# Substitutions in a nanobody designed against ribosomal protein bS6

The target is bS6, a protein of the small ribosomal subunit, from a Latescibacteria bacterium. The site spans several β-strands and neighboring loops, with hydrophobic and aromatic side chains among charged ones.

Target sequence: MQRIYEMVVVLDPQLEDEGREAAIGRIKDLLSARGGEVLSVEHWGVRRLAYEIRKRRQGYYILFFFRADGSTIPEFERNLNMDDAVLRHLIIVSEENPTAQEAA

Starting nanobody: QVQLQESGGGLVQPGGSLRLSCAASGLTSRIYIASWYRQAPGKERELVATTDSVIDASQYADSVKGRFTISRDNAKNTVSLQMNSLKPEDTAVYYCNLLASTGYRAADYWGQGTQVTVSS

Backbone model:
Amino acid sequence: MQRIYEMVVVLDPQLEDEGREAAIGRIKDLLSARGGEVLSVEHWGVRRLAYEIRKRRQGYYILFFFRADGSTIPEFERNLNMDDAVLRHLIIVSEENPTAQEAA
Amino acid sequence: QVQLQESGGGLVQPGGSLRLSCAASGLTSRIYIASWYRQAPGKERELVATTDSVIDASQYADSVKGRFTISRDNAKNTVSLQMNSLKPEDTAVYYCNLLASTGYRAADYWGQGTQVTVSS
């Protein structure tokens, strides 16, 4: 059914604040339209890339946690791939659980 | 609370090898970007190697290319630096830096450093 995912999005570093907020908004809308929900958004800021992507040597990194049905992820990824603001993304099933795991 | 512990430093002869490890405790999720820095006495700290899982790429300082390899084990939340063909100029304190998530948050975490000494 629904699972918690972690997602890092690397945005075009030349976007201004409005452009970044618009991209975040599009992401929230895509997820909510299919029953999902963004749980948190954390900006990591501009970081140097190990290789050039679309002529950019830097990227703006944002960490999302979100809840979604796994069946909706492939279409969500396709939309991210078509978004000109998004240089790269990585989505994984979150290993976070509501109860903190004791250290071994 | 996330704590990083470096290990694997020590004294080695020129041409030798060492494997540094950086283990994170208190991390409940994933390491996204991991880096090794080093600082020799009287010098500024410098980036040695970094690996970025978001773009699936690694980068090395020119002075260590071909000799050092950064790797990670996500299952163990550890990052390693294999250092081969060590030279006296590699002598430094080596620091682990992790950009990682815990509790829906992310931050840069730093270790306290491990000494590597390459001496004939």

Both chains are numbered sequentially, without an antibody numbering scheme. All structures and binding outcomes here are computational predictions rather than measurements.

In the starting model, the binder's CDR1 lies near target Glu6, Val8 and Leu90, CDR2 meets Tyr51 and Tyr61, and CDR3 runs past Glu42, Trp44 and Phe65. Each candidate is built from and compared with the template, the best design so far, which is initially the starting nanobody.

## 1. D52N

The CDR2 substitution D52N is computed to be strongly unfavorable and is discarded. Binder Asp52 hydrogen-bonds to target Tyr61 and rests against it. Asparagine keeps the hydrogen bond but loses the packing, and binder Ile55 parts from target Tyr51. Since the side chains are similar in size, the carboxylate may be the better hydrogen-bond acceptor here or may help shape the loop.

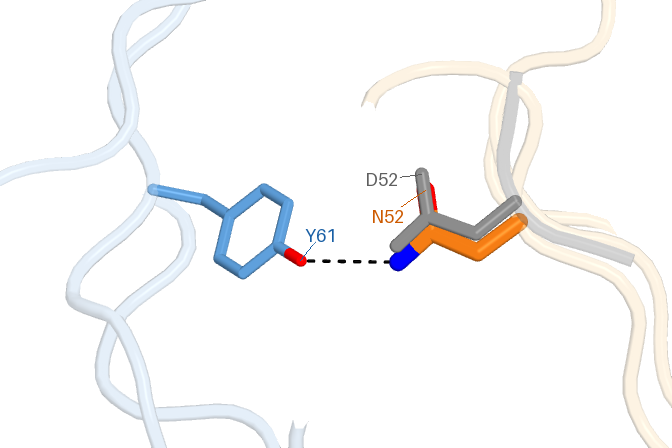
D52N beside target Tyr61, with the old side chain gray, the new one orange and target residues blue. The close-ups each come from a single predicted structure, whose polar contacts are dashed; some don't hold up in repeat predictions, and the text doesn't count them.

## 2. R30Y and A57V

Together, R30Y in CDR1 and A57V in CDR2 are computed to be neutral, so the template stands. Binder Tyr30 retains arginine's contact with target Ile92 and adds Leu90, while binder Val57 extends from target Tyr51 to Ala50. Binder Ile55 trades target Tyr51 for Ile53. Polar losses may offset the added packing: binder Ser29 no longer bonds to target Glu6, nor binder Asp108 to target Arg47.

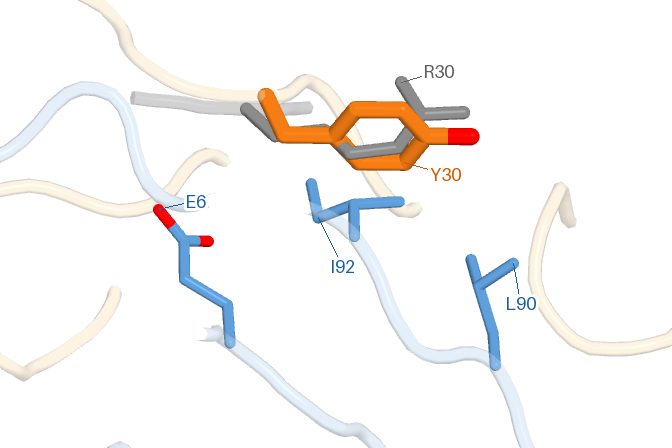
R30Y with target Glu6, Leu90 and Ile92.

## 3. Y32L and S53V

This candidate, with Y32L in CDR1 and S53V in CDR2, is computed to be highly unfavorable and is dropped. Binder Tyr32 hydrogen-bonds to target Glu6 and nestles among Val8, Trp44, Leu63 and Leu90; leucine reaches only Trp44. Binder position 53 merely grazes target Leu90 as either serine or valine. The missing tyrosine is the likelier cause, although the pair is not separated.

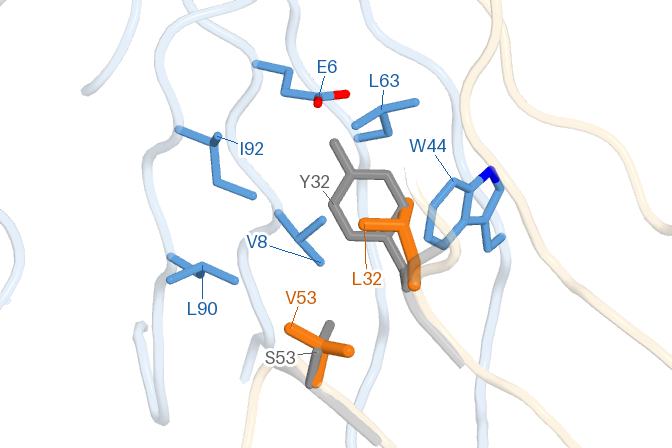
Y32L and S53V with target Glu6, Val8, Trp44, Leu63, Leu90 and Ile92.

## 4. T28S and R105Q

Combining T28S in CDR1 with R105Q in CDR3 is computed to be neutral, and neither is kept. Binder Thr28 hydrogen-bonds to target Glu96, whereas serine only brushes Glu95. At binder position 105, both side chains make marginal contact with target Glu42 and Leu63, and glutamine also skims Phe65. The threonine's hydrogen bond appears dispensable.

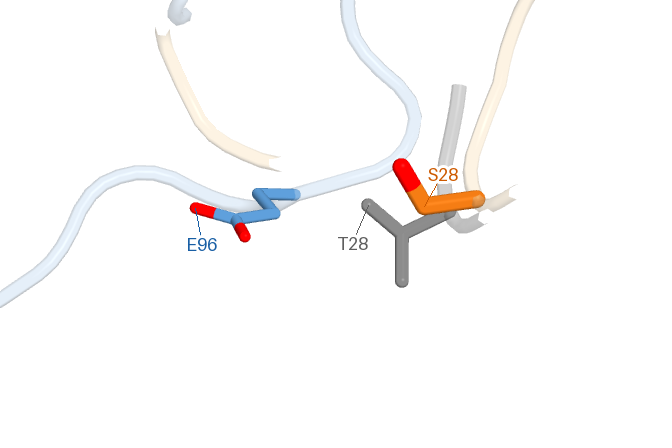
T28S near target Glu96.

## 5. Y32K and V54Y

Y32K in CDR1 with V54Y in CDR2 is computed to be severely unfavorable, leaving the template in place. No reliable binding arrangement emerges, so new contacts cannot be assigned. In the template, binder Tyr32 and Val54 share target Val8 and Leu90, and Val54 also meets Tyr61. Lysine would bring a charge into this hydrophobic patch and the larger tyrosine could crowd it; either might be responsible.

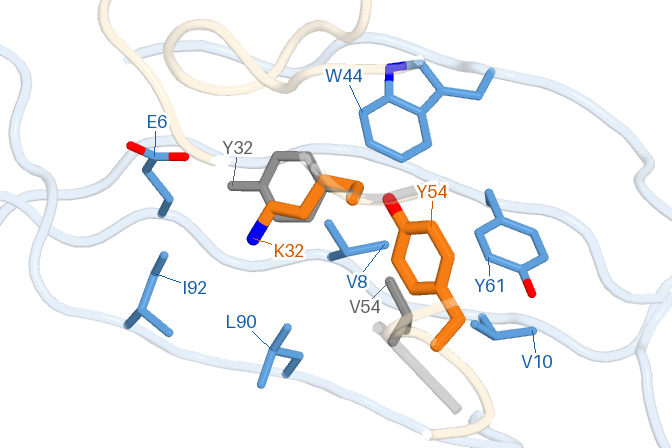
V54Y and Y32K overlaid on the template's pose, with target residues including Glu6, Val8, Trp44, Tyr61 and Leu90.

## 6. S29R

In CDR1, S29R is computed to be essentially neutral and is not adopted. Binder Ser29 hydrogen-bonds to target Glu6 and lies against Glu96. Despite these acidic neighbors, arginine forms no salt bridge and only grazes Glu95. Binder Tyr32 also loses target Leu63 and Leu90, and binder Ser101 loses its bond to target Glu6. The contacts do not explain why these losses are tolerated.

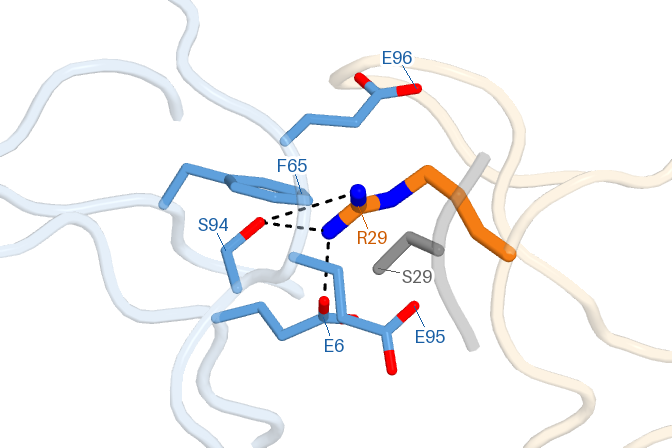
S29R with target Glu6, Phe65, Ser94, Glu95 and Glu96.

## 7. Y32W

Y32W is computed to be neutral, and the template keeps its tyrosine. Tryptophan makes no persistent target contact, and the nanobody shifts. The backbone of binder Arg30 now bonds to target Glu6, and binder Ile31 meets target Glu6 and Met7. The links from binder Ser101 to target Glu6 and from binder Asp108 to target Arg47 disappear. The new arrangement seems to compensate, so this result does not show that tryptophan fits the tyrosine's place.

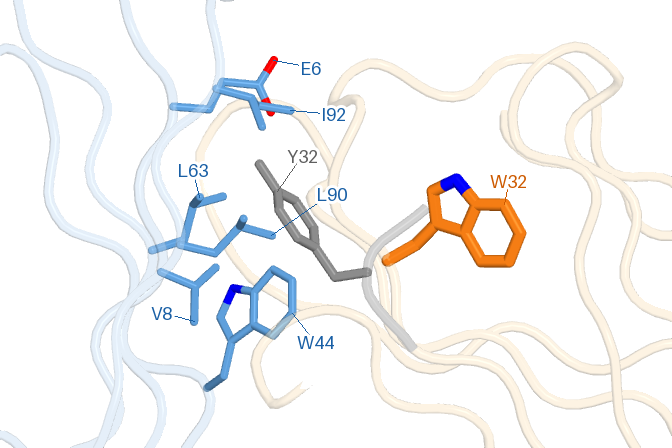
Y32W with target Glu6, Val8, Trp44, Leu63, Leu90 and Ile92.

## 8. A107Y

The CDR3 substitution A107Y is computed to be favorable, and this candidate becomes the template. Neither alanine nor tyrosine contacts the target consistently in this comparison. Elsewhere, binder Arg105 gains a salt bridge to target Glu42, binder Tyr104 meets target Ser40, and binder Ile55 meets target Ile53, while binder Asp108 loses its bridge to target Arg47. The benefit is probably indirect, perhaps through the way CDR3 settles.

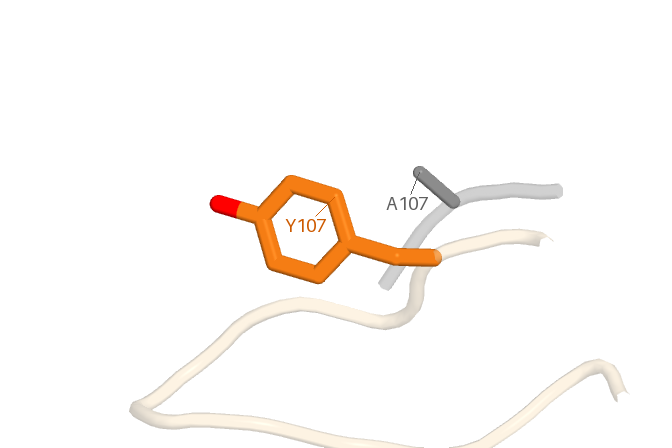
A107Y, with no target residue close enough to be drawn.

## 9. S58L

On the new template, S58L in CDR2 is computed to be unfavorable and is set aside. Binder Ser58 lightly touches target Ala50, and leucine has no lasting contact. So small a change at the interface does not account for the result.

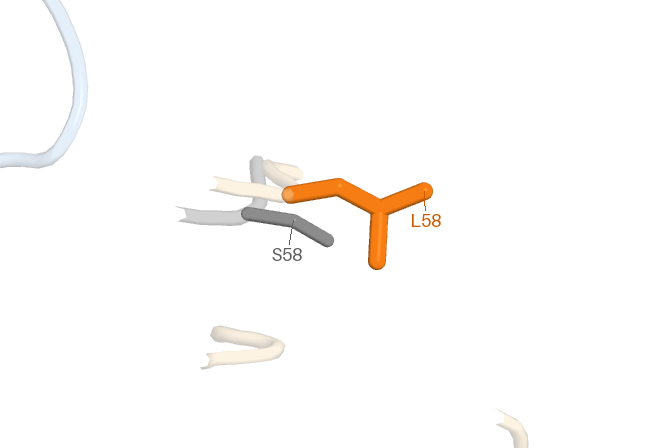
S58L, with no target residue within drawing range.

## 10. S58L and D108E

When S58L is paired with D108E in CDR3, the result is computed to be favorable, and both enter the template. Binder Leu58 only skims target Ala50, as serine does. Binder Asp108 has no stable partner, but glutamate, one methylene longer, forms a salt bridge with target Arg47.

New packing joins binder Tyr32 to target Ile92, binder Leu99 to target Arg47, and binder Ser101 to target Phe65; binder Tyr104 loses its packing against target Ser40. Because candidate 9 differs only at position 108, the gain points to D108E, at least alongside Leu58. Its longer reach is a plausible reason.

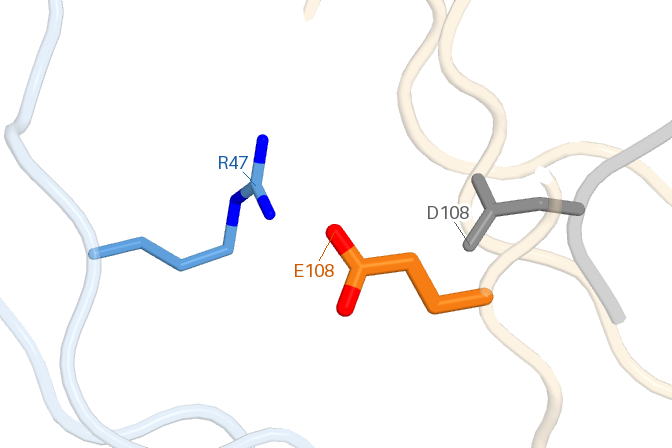
D108E beside target Arg47.

## 11. Y32K and G103R

Y32K with the CDR3 substitution G103R is computed to be very unfavorable and is not carried forward. The model finds no dependable pose. The candidate removes the binder's Tyr32 ring from its hydrophobic surroundings and adds bulk at Gly103, whose backbone bonds to target Glu96. Both Lys32 candidates lack a reliable pose, which casts suspicion on lysine, but each carries a second substitution.

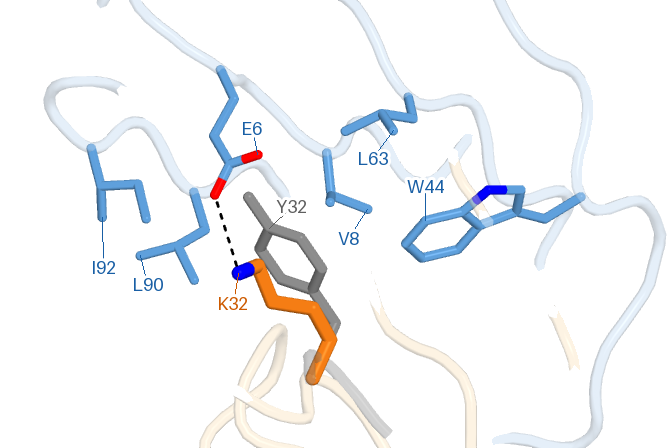
Y32K with target Glu6, Val8, Trp44, Leu63, Leu90 and Ile92.

## 12. Y32F and Y104I

The pair Y32F and Y104I, the latter in CDR3, is computed to be unfavorable, so the template is unchanged. Phenylalanine preserves the hydrophobic contacts of binder Tyr32 but has no hydroxyl for target Glu6. Binder Tyr104 rests against target Phe65 and Glu96 and bonds to Ser40 through its backbone; isoleucine only brushes Glu42, Phe65 and Pro98. Binder Ser101 and Gly103 also release target Phe65 and Glu96, respectively. Either substitution could carry the cost.

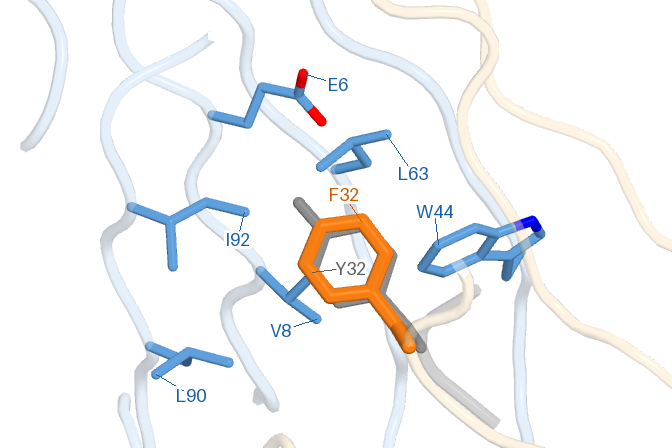
Y32F with target Glu6, Val8, Trp44, Leu63, Leu90 and Ile92.

## 13. Y104M and R105Y

The adjacent CDR3 substitutions Y104M and R105Y are computed to be neutral and are not retained. Binder Met104 keeps the contacts with target Ser40, Phe65 and Glu96 and adds Ile4 and Leu39, suggesting that a flexible hydrophobic chain can replace the ring. Binder Tyr105 leans on target Glu42 where arginine forms a salt bridge, and binder Gly103 loses its bond to target Glu96. Gains and losses may cancel.

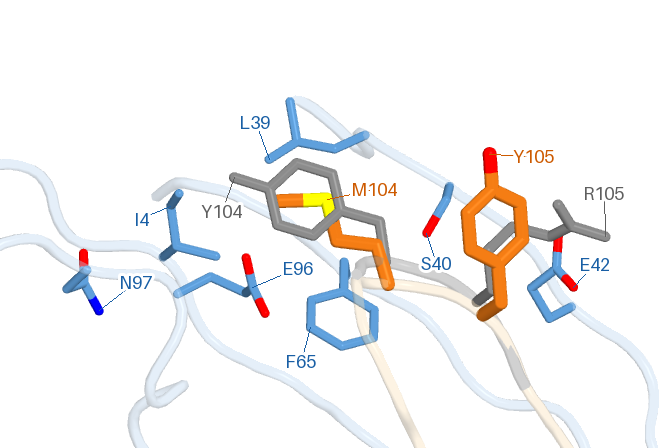
Y104M and R105Y with target residues including Ile4, Leu39, Ser40, Glu42, Phe65 and Glu96.

## 14. Y32I

On its own, Y32I is computed to be strongly unfavorable and is discarded. Isoleucine holds target Val8 and Trp44 but loses Glu6, Leu63, Leu90 and Ile92. CDR3 loosens too: binder Ala106 loses packing with target Glu42, binder Tyr107 loses the backbone bond to target Trp44 seen in this template, and binder Glu108 loses target Arg47. A short, branched side chain apparently cannot supply tyrosine's reach and hydrogen bond in this pose.

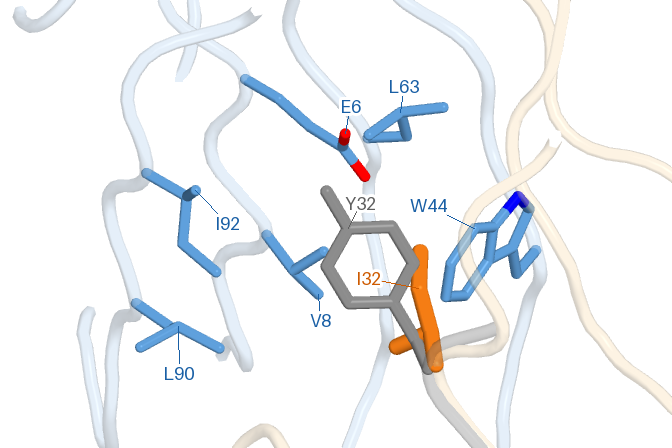
Y32I with target Glu6, Val8, Trp44, Leu63, Leu90 and Ile92.

## 15. L58E

L58E in CDR2 is computed to be unfavorable, and leucine stays. Both side chains sit at the fringe of the interface, in faint contact with target Ala50. As in candidate 9, the contacts offer no explanation for the sensitivity of binder position 58.

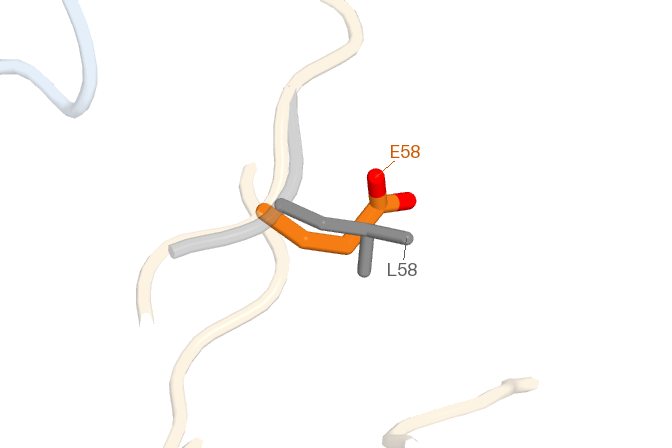
L58E, with no target residue near enough to appear.

## 16. Y107G

Removing the side chain with Y107G is computed to be neutral; the template retains tyrosine. Glycine makes the same backbone hydrogen bond to target Trp44, although binder Ala106 loses its own to target Glu42. The ring thus seems unnecessary in this template, consistent with an indirect effect in candidate 8.

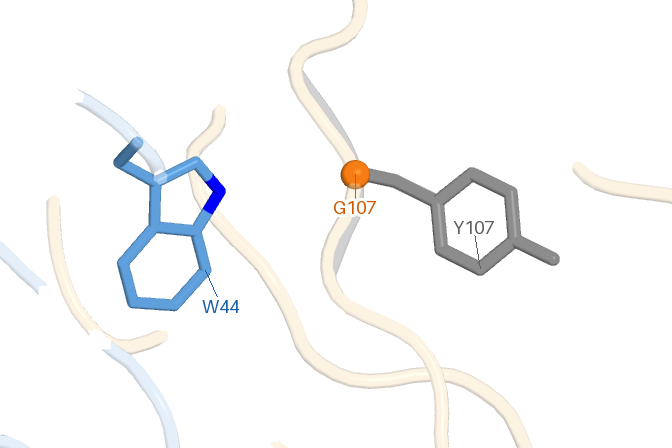
Y107G beside target Trp44.

## 17. L99G and S101Y

Within CDR3, L99G with S101Y is computed to be highly unfavorable, and neither is kept. Binder Leu99 covers target Trp44 and Arg47, whereas glycine only grazes Arg47. Binder Tyr101 keeps serine's contacts with target Glu6 and Phe65 and adds Trp44 and Leu63. However, binder Tyr32 loses target Leu63, and the backbone bonds from binder Gly103 and Tyr104 to target Glu96 and Ser40 break. Lost leucine packing, crowding by the new ring, or both may be responsible.

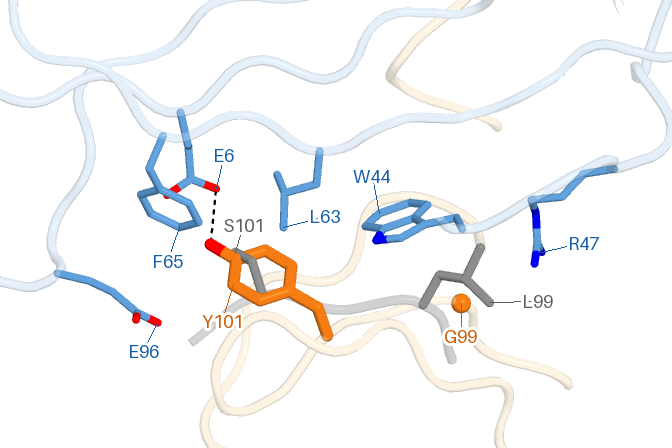
S101Y and L99G with target Glu6, Trp44, Arg47, Leu63, Phe65 and Glu96.

## The resulting design

Candidate 10 is the best overall, carrying S58L, A107Y and D108E. It is computed to be far more favorable than the starting nanobody, and its interface is modelled with confidence.

Final sequence: QVQLQESGGGLVQPGGSLRLSCAASGLTSRIYIASWYRQAPGKERELVATTDSVIDALQYADSVKGRFTISRDNAKNTVSLQMNSLKPEDTAVYYCNLLASTGYRAYEYWGQGTQVTVSS

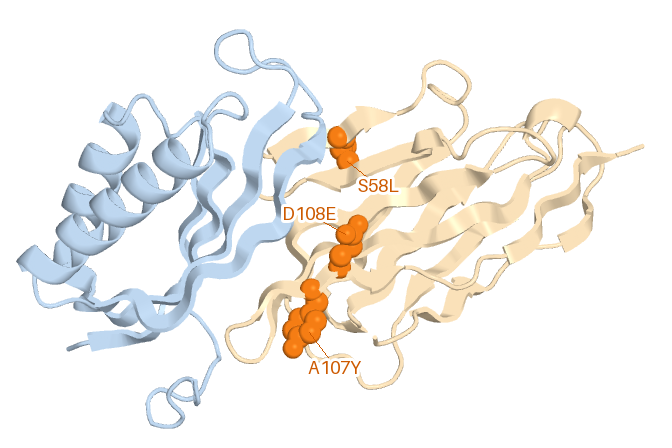
The final complex, with the target pale blue, the binder pale orange and the side chains that differ from the start as orange spheres.

## What the predictions favor against bS6

The predictions favor tyrosine at binder position 32, with its ring among target Val8, Trp44, Leu63, Leu90 and Ile92 and its hydroxyl available to Glu6. Tryptophan breaks even only with a shifted pose. In CDR2, they favor aspartate at position 52 against target Tyr61, flanked in the model by binder Val54 on the same residue and Ile55 near target Leu49, Tyr51 and Arg88.

In CDR3, the preferred design uses glutamate at position 108 to reach target Arg47, with backbone hydrogen bonds to target Ser40, Glu42, Trp44 and Glu96. Binder Leu99 and the small Ser101 appear worth keeping, although they are tested only together. Position 104 accepts tyrosine or, alongside R105Y, methionine against target Phe65. Binder positions 28 to 30, 57 and 105 tolerate the changes tried, as does glycine at 107 in the final template.

The predictions argue against Asn52, Glu58, and aliphatic residues or lysine at binder position 32, where only isoleucine is isolated as a cause. Added packing does not by itself improve predicted binding when existing hydrogen bonds and salt bridges are lost.